Client: Which surface of the target does this antibody cover?

Consultant: It covers a patch of strands and neighbouring loops on a DUF4873 domain-containing protein from Nocardiopsis, where charged side chains lie among aromatic and aliphatic ones. Every structure and outcome here is computed, and nothing rests on measured binding.

Client: The target sequence is MSGMGDDEEEYRGPVTLVFDGRPVEAEAFIAGHFDPLTGAYAWVGRVGPHPGVAAEYDAGNTAVLVRTPEGHEGAGRLTDRNVWGGHRLQGTGAPPFAVPVVDPAED

The starting antibody Fv is VH: EVQLVESGGGLVQPGGSLRLSCAASGFTLRNTDLHWVRQATGKGLEWVSGINPLGDTAYPDSVKGRFTISRENAKNSLYLQMNSLRAGDTAVYYCAREFDDINLIIFPMEVWGQGTTVTVSS VL: DIQMTQSPSTLSASVGDRVTITCRASQSISNRLAWYQQKPGKAPKLLIYKASNLLSGVPSRFSGSGSGTEFTLTISSLQPDDFATYYCKQHNKLETFGQGTKVEIK

Backbone model:
């Protein structure tokens, strides 16, 4: 069992963004932490500039399912366009990447 | 402590080239947005380049095609390659970071270096 | 390109004065506006982000307001440490600073 490492709570690389069944392949950087105020895992990220993502965002299609190559999925939402022409992504609950499990009974 | 330290400034003739460096400590620059901002003596601030964690870059028209921003994650360093320099490029050059907090909001350029001086003169 | 116009360019004030600086964007930037303070020979220091949010450690006499195209930085009671040049900066599309406002002793 590894302790908390920055790489274990973040993902950088290719993602599939699914907008109402329409997949778009893009690059993303995503990170998350457990939020003690809400009692849930929270994650945020950014999607690199991509015409297909921009078109969905501009059409108001902001709800997205995020898949990574390892098979993890997270439900999220595009919330903003950044200065780079990419988009901000956020979600609550299961992130689209592996989260370390800490078991106090195991040492 | 989070720090940015610029270097590589100097005197260069018009048409020349110069490469600026910015060494980061106290954080991993591969996960942050990074910028170069310049200021001529007695003048205001002018943004001249930015790079994000995904490797996207951006430039204003005043330097586009002449300046190239890059980073070297293994050395925790940011660079600005300046080509075809003009007298109007004479300035103090700062590097700055922007941090996107997971639970809060973007902190635009909240950490700056001390600057390095570039003088373009014949 | 988004242009940022600050007014005034120079402002003379006394300790205790209420100081107001205005920044206007050439097109809407929503709330993607920050304010910086710069003293001679030093790098700029972030004061306010997202138009109205005070950065931790910045005195509460500083406040920001506005959205869209017009933004205001206010110092409610000017202190000796506040004599400096102030810049707004948009980050809606690329990055653009205003030309600056110098606040100096009357």
């Amino acid at each position: 069992m590894s302790g908390m490492g920055d790489d274990e709570e973040e993902y950088r690389g290719p993602v599939t963004l699914v907008f109402d069944g329409r997949p778009v392949e893009a690059e993303a950087f995503i990170a998350g932490h457990f939020d003690p105020l809400t009692g849930a895992y929270a994650w945020v990220g950014r999607v690199g500039p991509h015409p297909g993502v921009a078109a969905e965002y501009d059409a108001g299609n902001t709800a997205v399912l995020v898949r990574t190559p390892e098979g993890h999925e997270g439900a999220g939402r595009l919330t903003d366009r950044n200065v780079w022409g990419g988009h901000r992504l956020q979600g609550t609950g299961a992130p689209p990447f592996a989260v370390p499990v800490v078991d106090p009974a195991e040492d | 402590e989070v720090q940015l330290v610029e270097s590589g400034g100097g005197l260069v003739q018009p048409g020349g080239s110069l490469r600026l460096s910015c060494a980061a400590s106290g954080f991993t620059l591969r996960n942050t947005d990074l910028h170069w901002v310049r200021q001529a003596t007695g003048k205001g601030l002018e943004w001249v380049s930015g790079i994000n964690p995904l490797g996207d870059t951006a430039y204003p028209d005043s330097v586009k095609g002449r300046f190239t921003i890059s980073r070297e994650n293994a050395k925790n360093s940011l660079y600005l390659q300046m080509n075809s320099l003009r007298a109007g490029d004479t300035a103090v050059y700062y590097c700055a970071r922007e941090f996107d907090d997971i639970n809060l909001i973007i902190f635009p350029m909240e950490v700056w270096g001390q600057g390095t001086t570039v003088t373009v003169s014949s | 390109d988004i242009q940022m116009t600050q007014s005034p360019s120079t402002l003379s004030a006394s300790v205790g004065d209420r100081v107001t600086i205005t920044c206007r964007a050439s097109q809407s930037i929503s709330n993607r506006l920050a304010w910086y303070q710069q003293k001679p020979g030093k790098a700029p220091k972030l004061l306010i982000y997202k138009a109205s949010n005070l950065l931790s450690g910045v005195p509460s006499r500083f406040s920001g307001s506005g959205s869209g195209t017009e933004f205001t930085l206010t110092i409610s009671s000017l202190q000796p440490d506040d004599f400096a040049t102030y810049y707004c900066k948009q980050h809606n599309k690329l990055e653009t600073f205003g030309q600056g406002t110098k606040v100096e002793i009357k």

How do they meet?

Consultant: Numbering runs sequentially along each chain, not by an antibody scheme. The target's Trp84 lies against heavy-chain Asp33, His35, Asn52 and Ala58, while its Arg12 and Phe29 meet heavy-chain Asn31 and Pro53. Heavy-chain Asp33 forms a salt bridge with target Arg46, and light-chain Arg32 with target Asp80. Each design is compared with the template, meaning the best design so far.

Client: Suppose heavy-chain His35→Ile, Ile51→Trp and Asn52→Trp are present. Does this become a poorer binder?

Consultant: Yes, a far poorer one is predicted. In the template, heavy-chain His35 and Asn52 rest against target Trp84, which heavy-chain Ile51 only grazes. The variant has no reliable pose. Crowding around Trp84 is plausible, but no single mutation can be blamed.

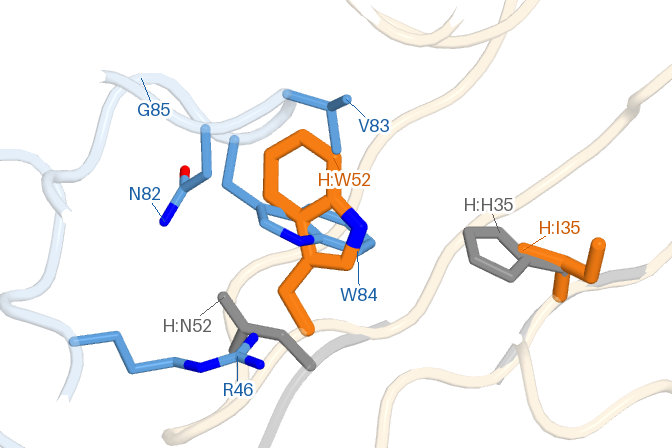
Heavy-chain Asn52→Trp and His35→Ile are laid onto the template's pose near target Arg46 and Trp84, with old side chains gray, new ones orange and target residues blue. These views use one predicted model apiece and draw its polar contacts as dashes; the text follows the consensus of the predictions, so the two can differ.

Client: Will the target be bound less tightly after heavy-chain Asp33→Tyr and Asp56→Ile with light-chain Arg32→Asn?

Consultant: Yes, less tightly, by prediction. The mutations remove the charged partners of target Arg46 and Asp80 and replace the side chain on target Pro49. Losing salt bridges may be the cost, though the new pose is too uncertain to tell.

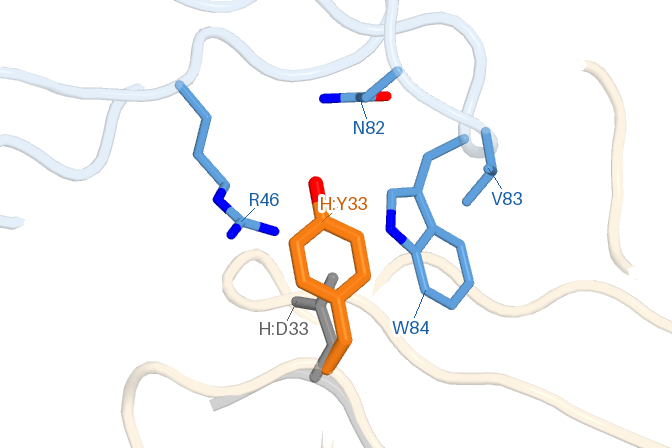
Heavy-chain Asp33→Tyr is laid onto the template's pose beside target Arg46 and Trp84.

Client: Does heavy-chain Asn52→Phe alone make it bind more tightly or more loosely than the template?

Consultant: Far more loosely, in the model. The small, polar asparagine fits against target Trp84, whereas phenylalanine yields no dependable pose. Aromatic rings often pair well, but there appears to be no room for that here.

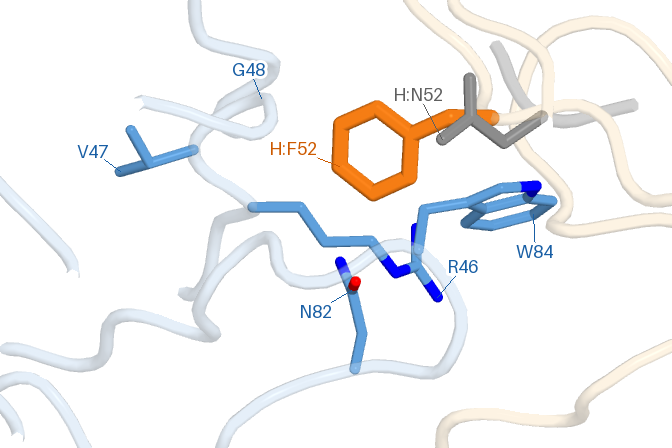
Heavy-chain Asn52→Phe is shown with target Arg46, Asn82 and Trp84.

Client: What happens to binding with heavy-chain Asn31→Ala, Asn52→His and Ile106→Val?

Consultant: Predicted binding decreases sharply. Heavy-chain Asn31 normally hydrogen-bonds to target Arg12 and touches Phe29, while heavy-chain Ile106 just brushes target Arg88. The new contacts cannot be trusted. Still, every ring placed at heavy-chain position 52 accompanies a large loss, suggesting a tight space beside target Trp84.

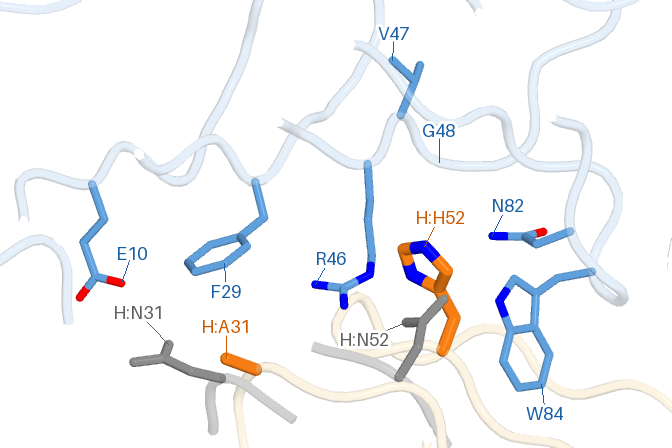
Heavy-chain Asn31→Ala and Asn52→His appear with target Glu10, Phe29, Arg46 and Trp84.

Client: Suppose it carries heavy-chain Pro53→Leu, Asp56→Tyr and Ile105→Tyr. Is it a poorer binder?

Consultant: No, a far better one is predicted, and it becomes the template. Heavy-chain Leu53 keeps the backbone hydrogen bond to target Arg12 and the contact with Phe29, and also reaches Arg46. Heavy-chain Tyr56 covers target Gly48 as well as Pro49, and a flat ring suits such exposed backbone. Heavy-chain Tyr105 only skims target Arg88, while light-chain Asn92 gains hydrogen bonding to target Arg81. The broader CDR-H2 packing is a likely explanation, although the mutations are not separated.

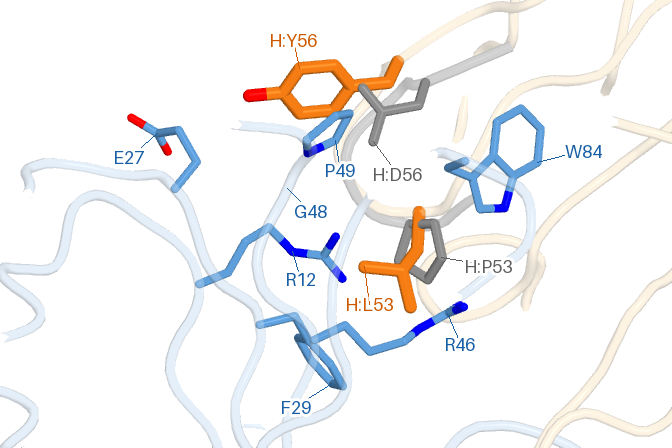
Heavy-chain Asp56→Tyr and Pro53→Leu are shown with target Arg12, Phe29, Arg46, Gly48 and Pro49.

Client: Will the target be held less tightly after heavy-chain Ala58→Leu?

Consultant: No, more tightly, according to the prediction, so the leucine is carried forward. Alanine touches only target Trp84, while leucine spans Val83 too. Covering more of this hydrophobic loop seems to outweigh some polar contacts lost elsewhere.

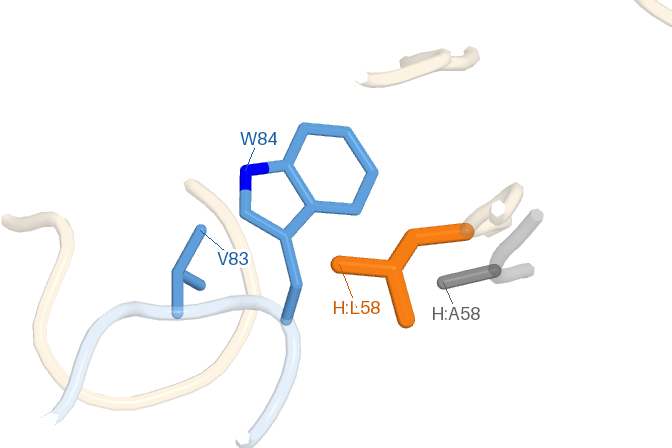
Heavy-chain Ala58→Leu sits beside target Val83 and Trp84.

Client: Does the heavy-chain Leu53→Asp variant bind more tightly or more loosely?

Consultant: Far more loosely, as modelled. Aspartate forms salt bridges with target Arg12 and Arg46 but gives up leucine's contact with Phe29, and its neighbours lose their hold on target Ala28 and Gly48. Partly burying a charge means stripping water from it, and the salt bridges apparently cannot repay both that and the lost packing.

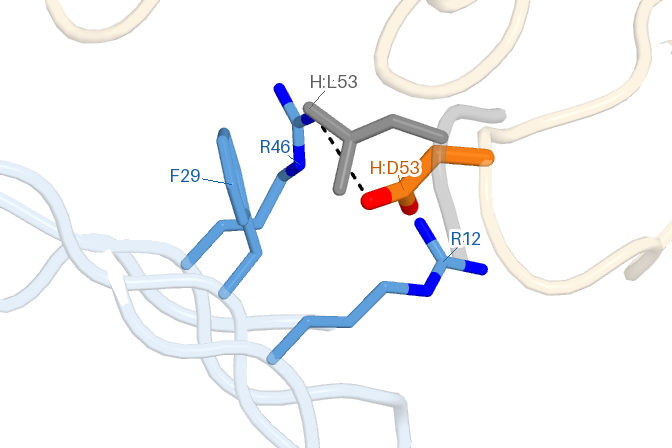
Heavy-chain Leu53→Asp is shown among target Arg12, Phe29 and Arg46.

Client: If heavy-chain Tyr56→Arg, Leu58→Ile and Ile102→Lys go in, what happens?

Consultant: Computed binding decreases. Heavy-chain Arg56 keeps target Pro49 and reaches Trp84 but leaves Gly48, while heavy-chain Ile58 retains leucine's partners. In CDR-H3, Ile102 lies across target Ala31, Gly32, His33 and Val44, whereas lysine hardly reaches His33. Either new charge could be responsible, since each displaces a side chain that packs well.

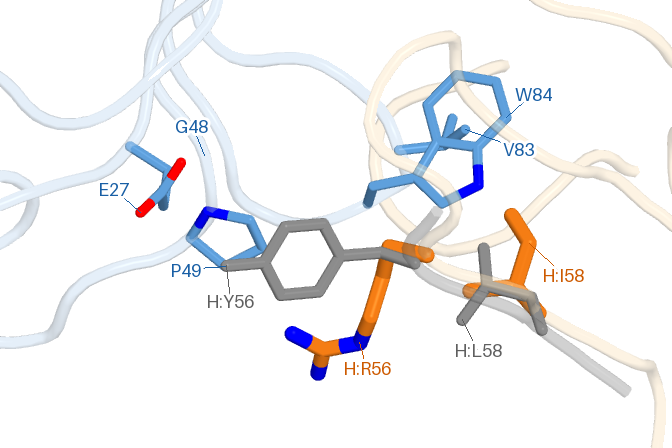
Heavy-chain Tyr56→Arg and Leu58→Ile appear with target Gly48, Pro49, Val83 and Trp84.

Client: Suppose heavy-chain Tyr56→Gln is the only mutation. Is the binder poorer?

Consultant: Yes, it is predicted to be poorer. Glutamine stays on target Pro49 and adds a backbone hydrogen bond with Trp84, but no longer covers Gly48. That bond seems an inadequate substitute for the ring's broad face.

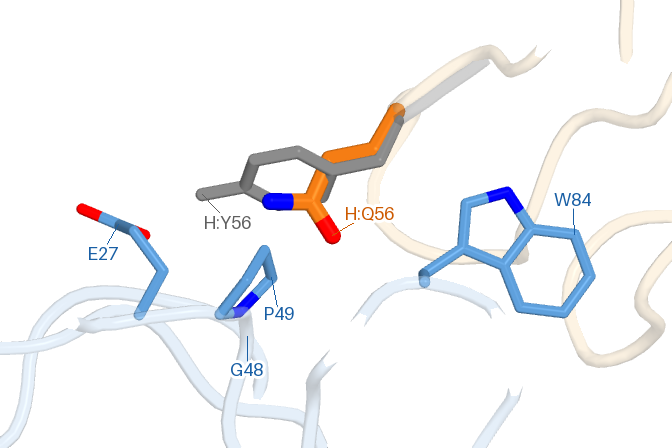
Heavy-chain Tyr56→Gln is shown near target Gly48, Pro49 and Trp84.

Client: Will the target be bound less tightly after heavy-chain Tyr56→Leu?

Consultant: Yes, weaker binding is expected. Leucine touches target Pro49 and Trp84 but also misses Gly48. With both polar and aliphatic replacements falling short, tyrosine's shape probably matters more than hydrophobicity alone.

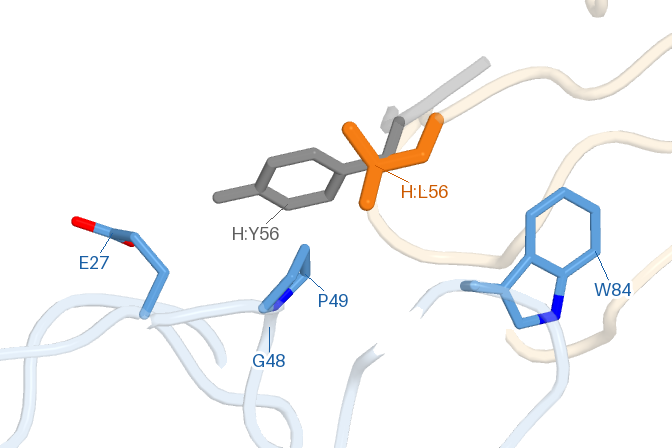
Heavy-chain Tyr56→Leu is drawn with target Gly48, Pro49 and Trp84.

Client: With heavy-chain Gly50→Lys, Ile102→Arg and Leu104→Ile, is binding tighter or looser?

Consultant: Far looser, by prediction. Lysine presses on target Trp84 where glycine scarcely meets it, and heavy-chain His35 loses that contact. Heavy-chain Arg102 trades the packing around target Ala31 and Val44 for a backbone hydrogen bond to Arg88. Heavy-chain Ile104 drops leucine's contacts with target Val44 and Arg88, and heavy-chain Asp100 loses its salt bridge to the latter. Crowding and added positive charge near target arginines may both contribute.

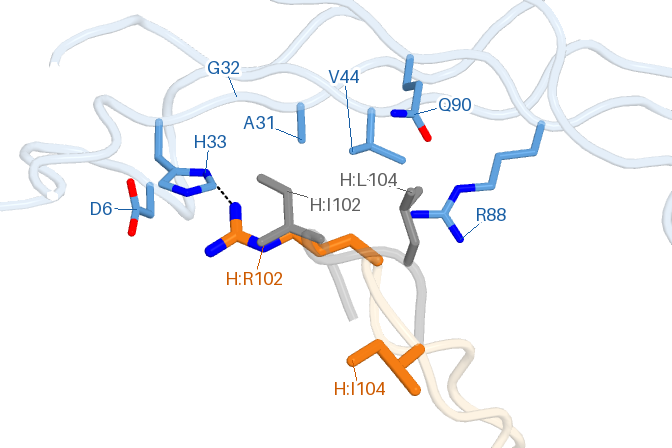
Heavy-chain Ile102→Arg and Leu104→Ile appear with target Ala31, His33, Val44 and Arg88.

Client: What does heavy-chain Leu54→Phe do to binding?

Consultant: Predicted binding increases, and this design becomes the template. Leucine touches only target Ala28, but phenylalanine lies across Glu27, Ala28, Arg46 and Gly48. The pose shifts, polar contacts with target Glu10 disappear, and heavy-chain Tyr56 gives up Gly48. A ring can lie flat against both backbone and arginine, which plausibly outweighs those losses.

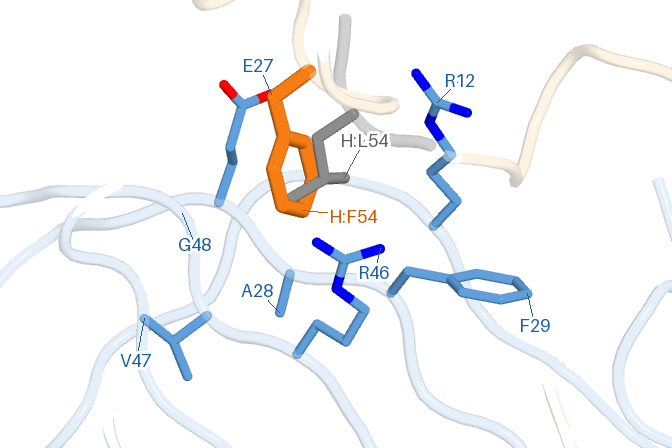
Heavy-chain Leu54→Phe is shown with target Glu27, Ala28, Arg46 and Gly48.

Client: Suppose heavy-chain Arg30→Ser is present. Does the binder get poorer?

Consultant: No, it is predicted to be about as good, so the template stays. Serine removes a positive charge close to target Arg12 and keeps the backbone hydrogen bond to it. The repulsion apparently costs little, and the backbone bond does not need arginine.

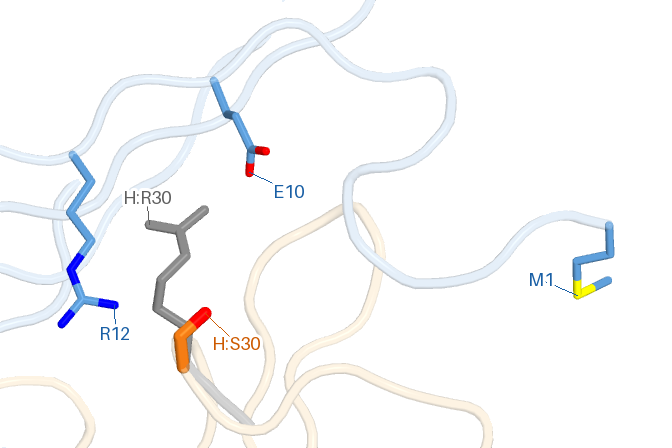
Heavy-chain Arg30→Ser is drawn near target Glu10 and Arg12.

Client: Will the target be held less tightly after heavy-chain Ile102→Leu?

Consultant: No, about equally tightly in the model. In this template the isoleucine rests only on target Val44. Leucine adds target Phe29, Ala31 and Arg46, plus a backbone hydrogen bond to Arg88. The contacts do not explain why this brings no gain, and isoleucine stays.

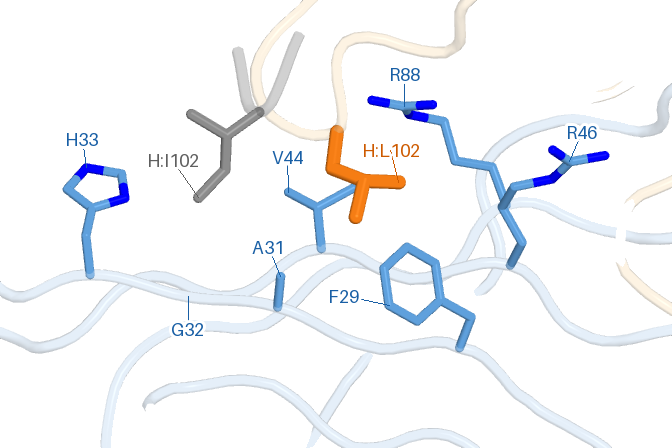
Heavy-chain Ile102→Leu appears among target Phe29, Ala31, Val44, Arg46 and Arg88.

Client: Does the light-chain Asn92→Asp variant bind more tightly or more loosely?

Consultant: Neither; it is predicted to bind about as well. Asparagine only grazes target Val83, and aspartate finds no lasting partner as the pose shifts. There seems little to lose at this edge of the interface.

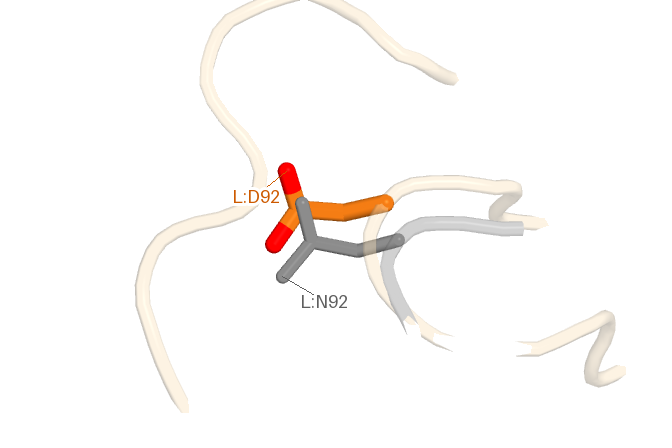
Light-chain Asn92→Asp is shown with no target residue close enough to draw.

Client: What happens on introducing heavy-chain Phe54→Thr?

Consultant: Computed binding decreases greatly. Threonine holds none of the ring's contacts with target Glu27, Ala28, Arg46 and Gly48. The pose shifts, backbone hydrogen bonding to target Arg12 is lost, and heavy-chain Leu53 leaves target Phe29. New CDR-H3 contacts do not compensate, suggesting that a large hydrophobic residue here also helps seat its neighbours.

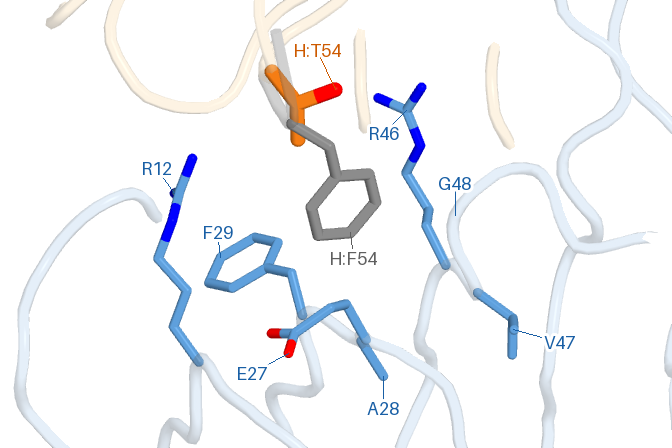
Heavy-chain Phe54→Thr is shown with target Arg12, Glu27, Ala28, Arg46 and Gly48.

Client: Suppose heavy-chain Ile102→Leu, Asn103→Val and Phe107→Glu come together. Is that a poorer binder?

Consultant: No, it is modelled as about as good, and the template stands. In a shifted pose, heavy-chain Leu102 keeps target Val44 and adds Gly45 and Arg88, while heavy-chain Leu53 loses target Arg46. The other mutated positions have no stable contact before or after, which may explain their tolerance.

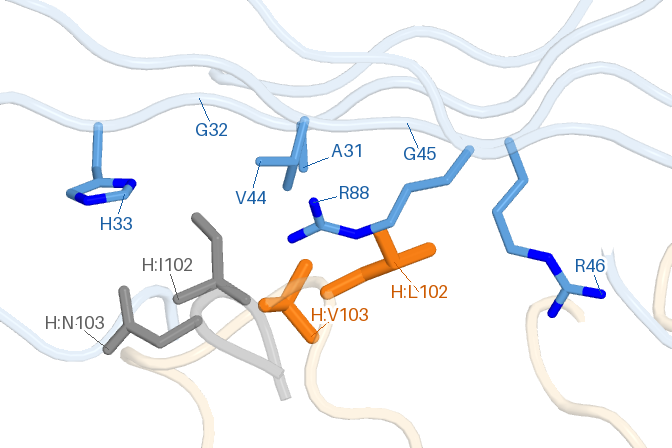
Heavy-chain Ile102→Leu and Asn103→Val appear with target Val44, Gly45 and Arg88.

Client: Will the target be bound less tightly after heavy-chain Asn103→Val with light-chain Asn92→Asp and Lys93→Leu?

Consultant: No, predicted binding is about equal. The pose shifts, and light-chain Asp92 gains a salt bridge and backbone hydrogen bond with target Arg81, while the new valine and leucine make no lasting contact. However, light-chain Arg32 now sits near that same positive charge, and heavy-chain Leu53 leaves target Arg46. Gains and losses may cancel.

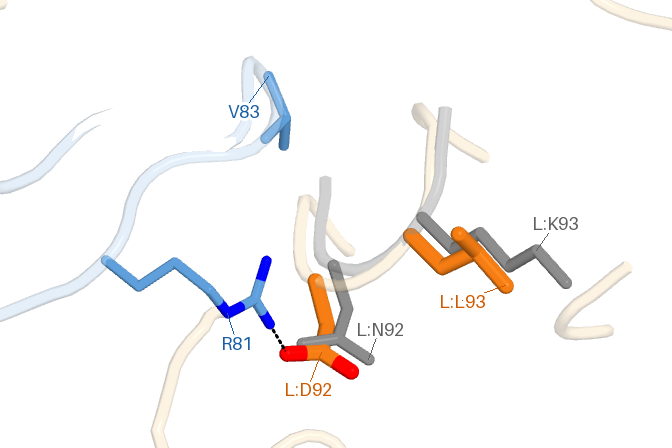
Light-chain Asn92→Asp and Lys93→Leu are drawn with target Arg81 and Val83.

Client: Which design is best overall?

Consultant: The one carrying heavy-chain Pro53→Leu, Leu54→Phe, Asp56→Tyr, Ala58→Leu and Ile105→Tyr. It is predicted to bind far better than the starting antibody, and its interface is modelled with confidence.

Its sequence is VH: EVQLVESGGGLVQPGGSLRLSCAASGFTLRNTDLHWVRQATGKGLEWVSGINLFGYTLYPDSVKGRFTISRENAKNSLYLQMNSLRAGDTAVYYCAREFDDINLYIFPMEVWGQGTTVTVSS VL: DIQMTQSPSTLSASVGDRVTITCRASQSISNRLAWYQQKPGKAPKLLIYKASNLLSGVPSRFSGSGSGTEFTLTISSLQPDDFATYYCKQHNKLETFGQGTKVEIK

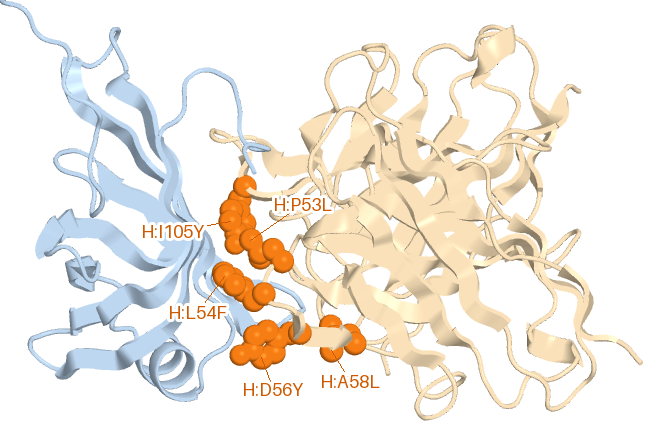
The whole final complex shows the target in pale blue and the binder in pale orange, with side chains that differ from the start as orange spheres.

Client: So what does this target want from a binder?

Consultant: The predictions favor broad hydrophobic and aromatic packing from heavy-chain CDR-H2. That means leucine at 53 against target Phe29 and Arg46, phenylalanine at 54 across target Glu27, Ala28, Arg46 and Gly48, tyrosine at 56 on target Pro49, and leucine at 58 over target Val83 and Trp84.

They also favor keeping the compact heavy-chain Asn52 beside target Trp84, along with backbone hydrogen bonding to target Arg12. Less directly, from combined mutations, they support an aliphatic residue at heavy-chain 102 and the salt bridges from heavy-chain Asp33 to target Arg46 and light-chain Arg32 to target Asp80. The changes at heavy-chain 30, 103 and 107 and light-chain 92 and 93 make little predicted difference.

On the heavy chain, the predictions argue against rings at 52, a small polar residue at 54, giving up the tyrosine at 56 and, more tentatively, positive charges at 50 or 102. They also disfavor aspartate at 53, where nonpolar packing does better than salt bridges even beside the target's arginines.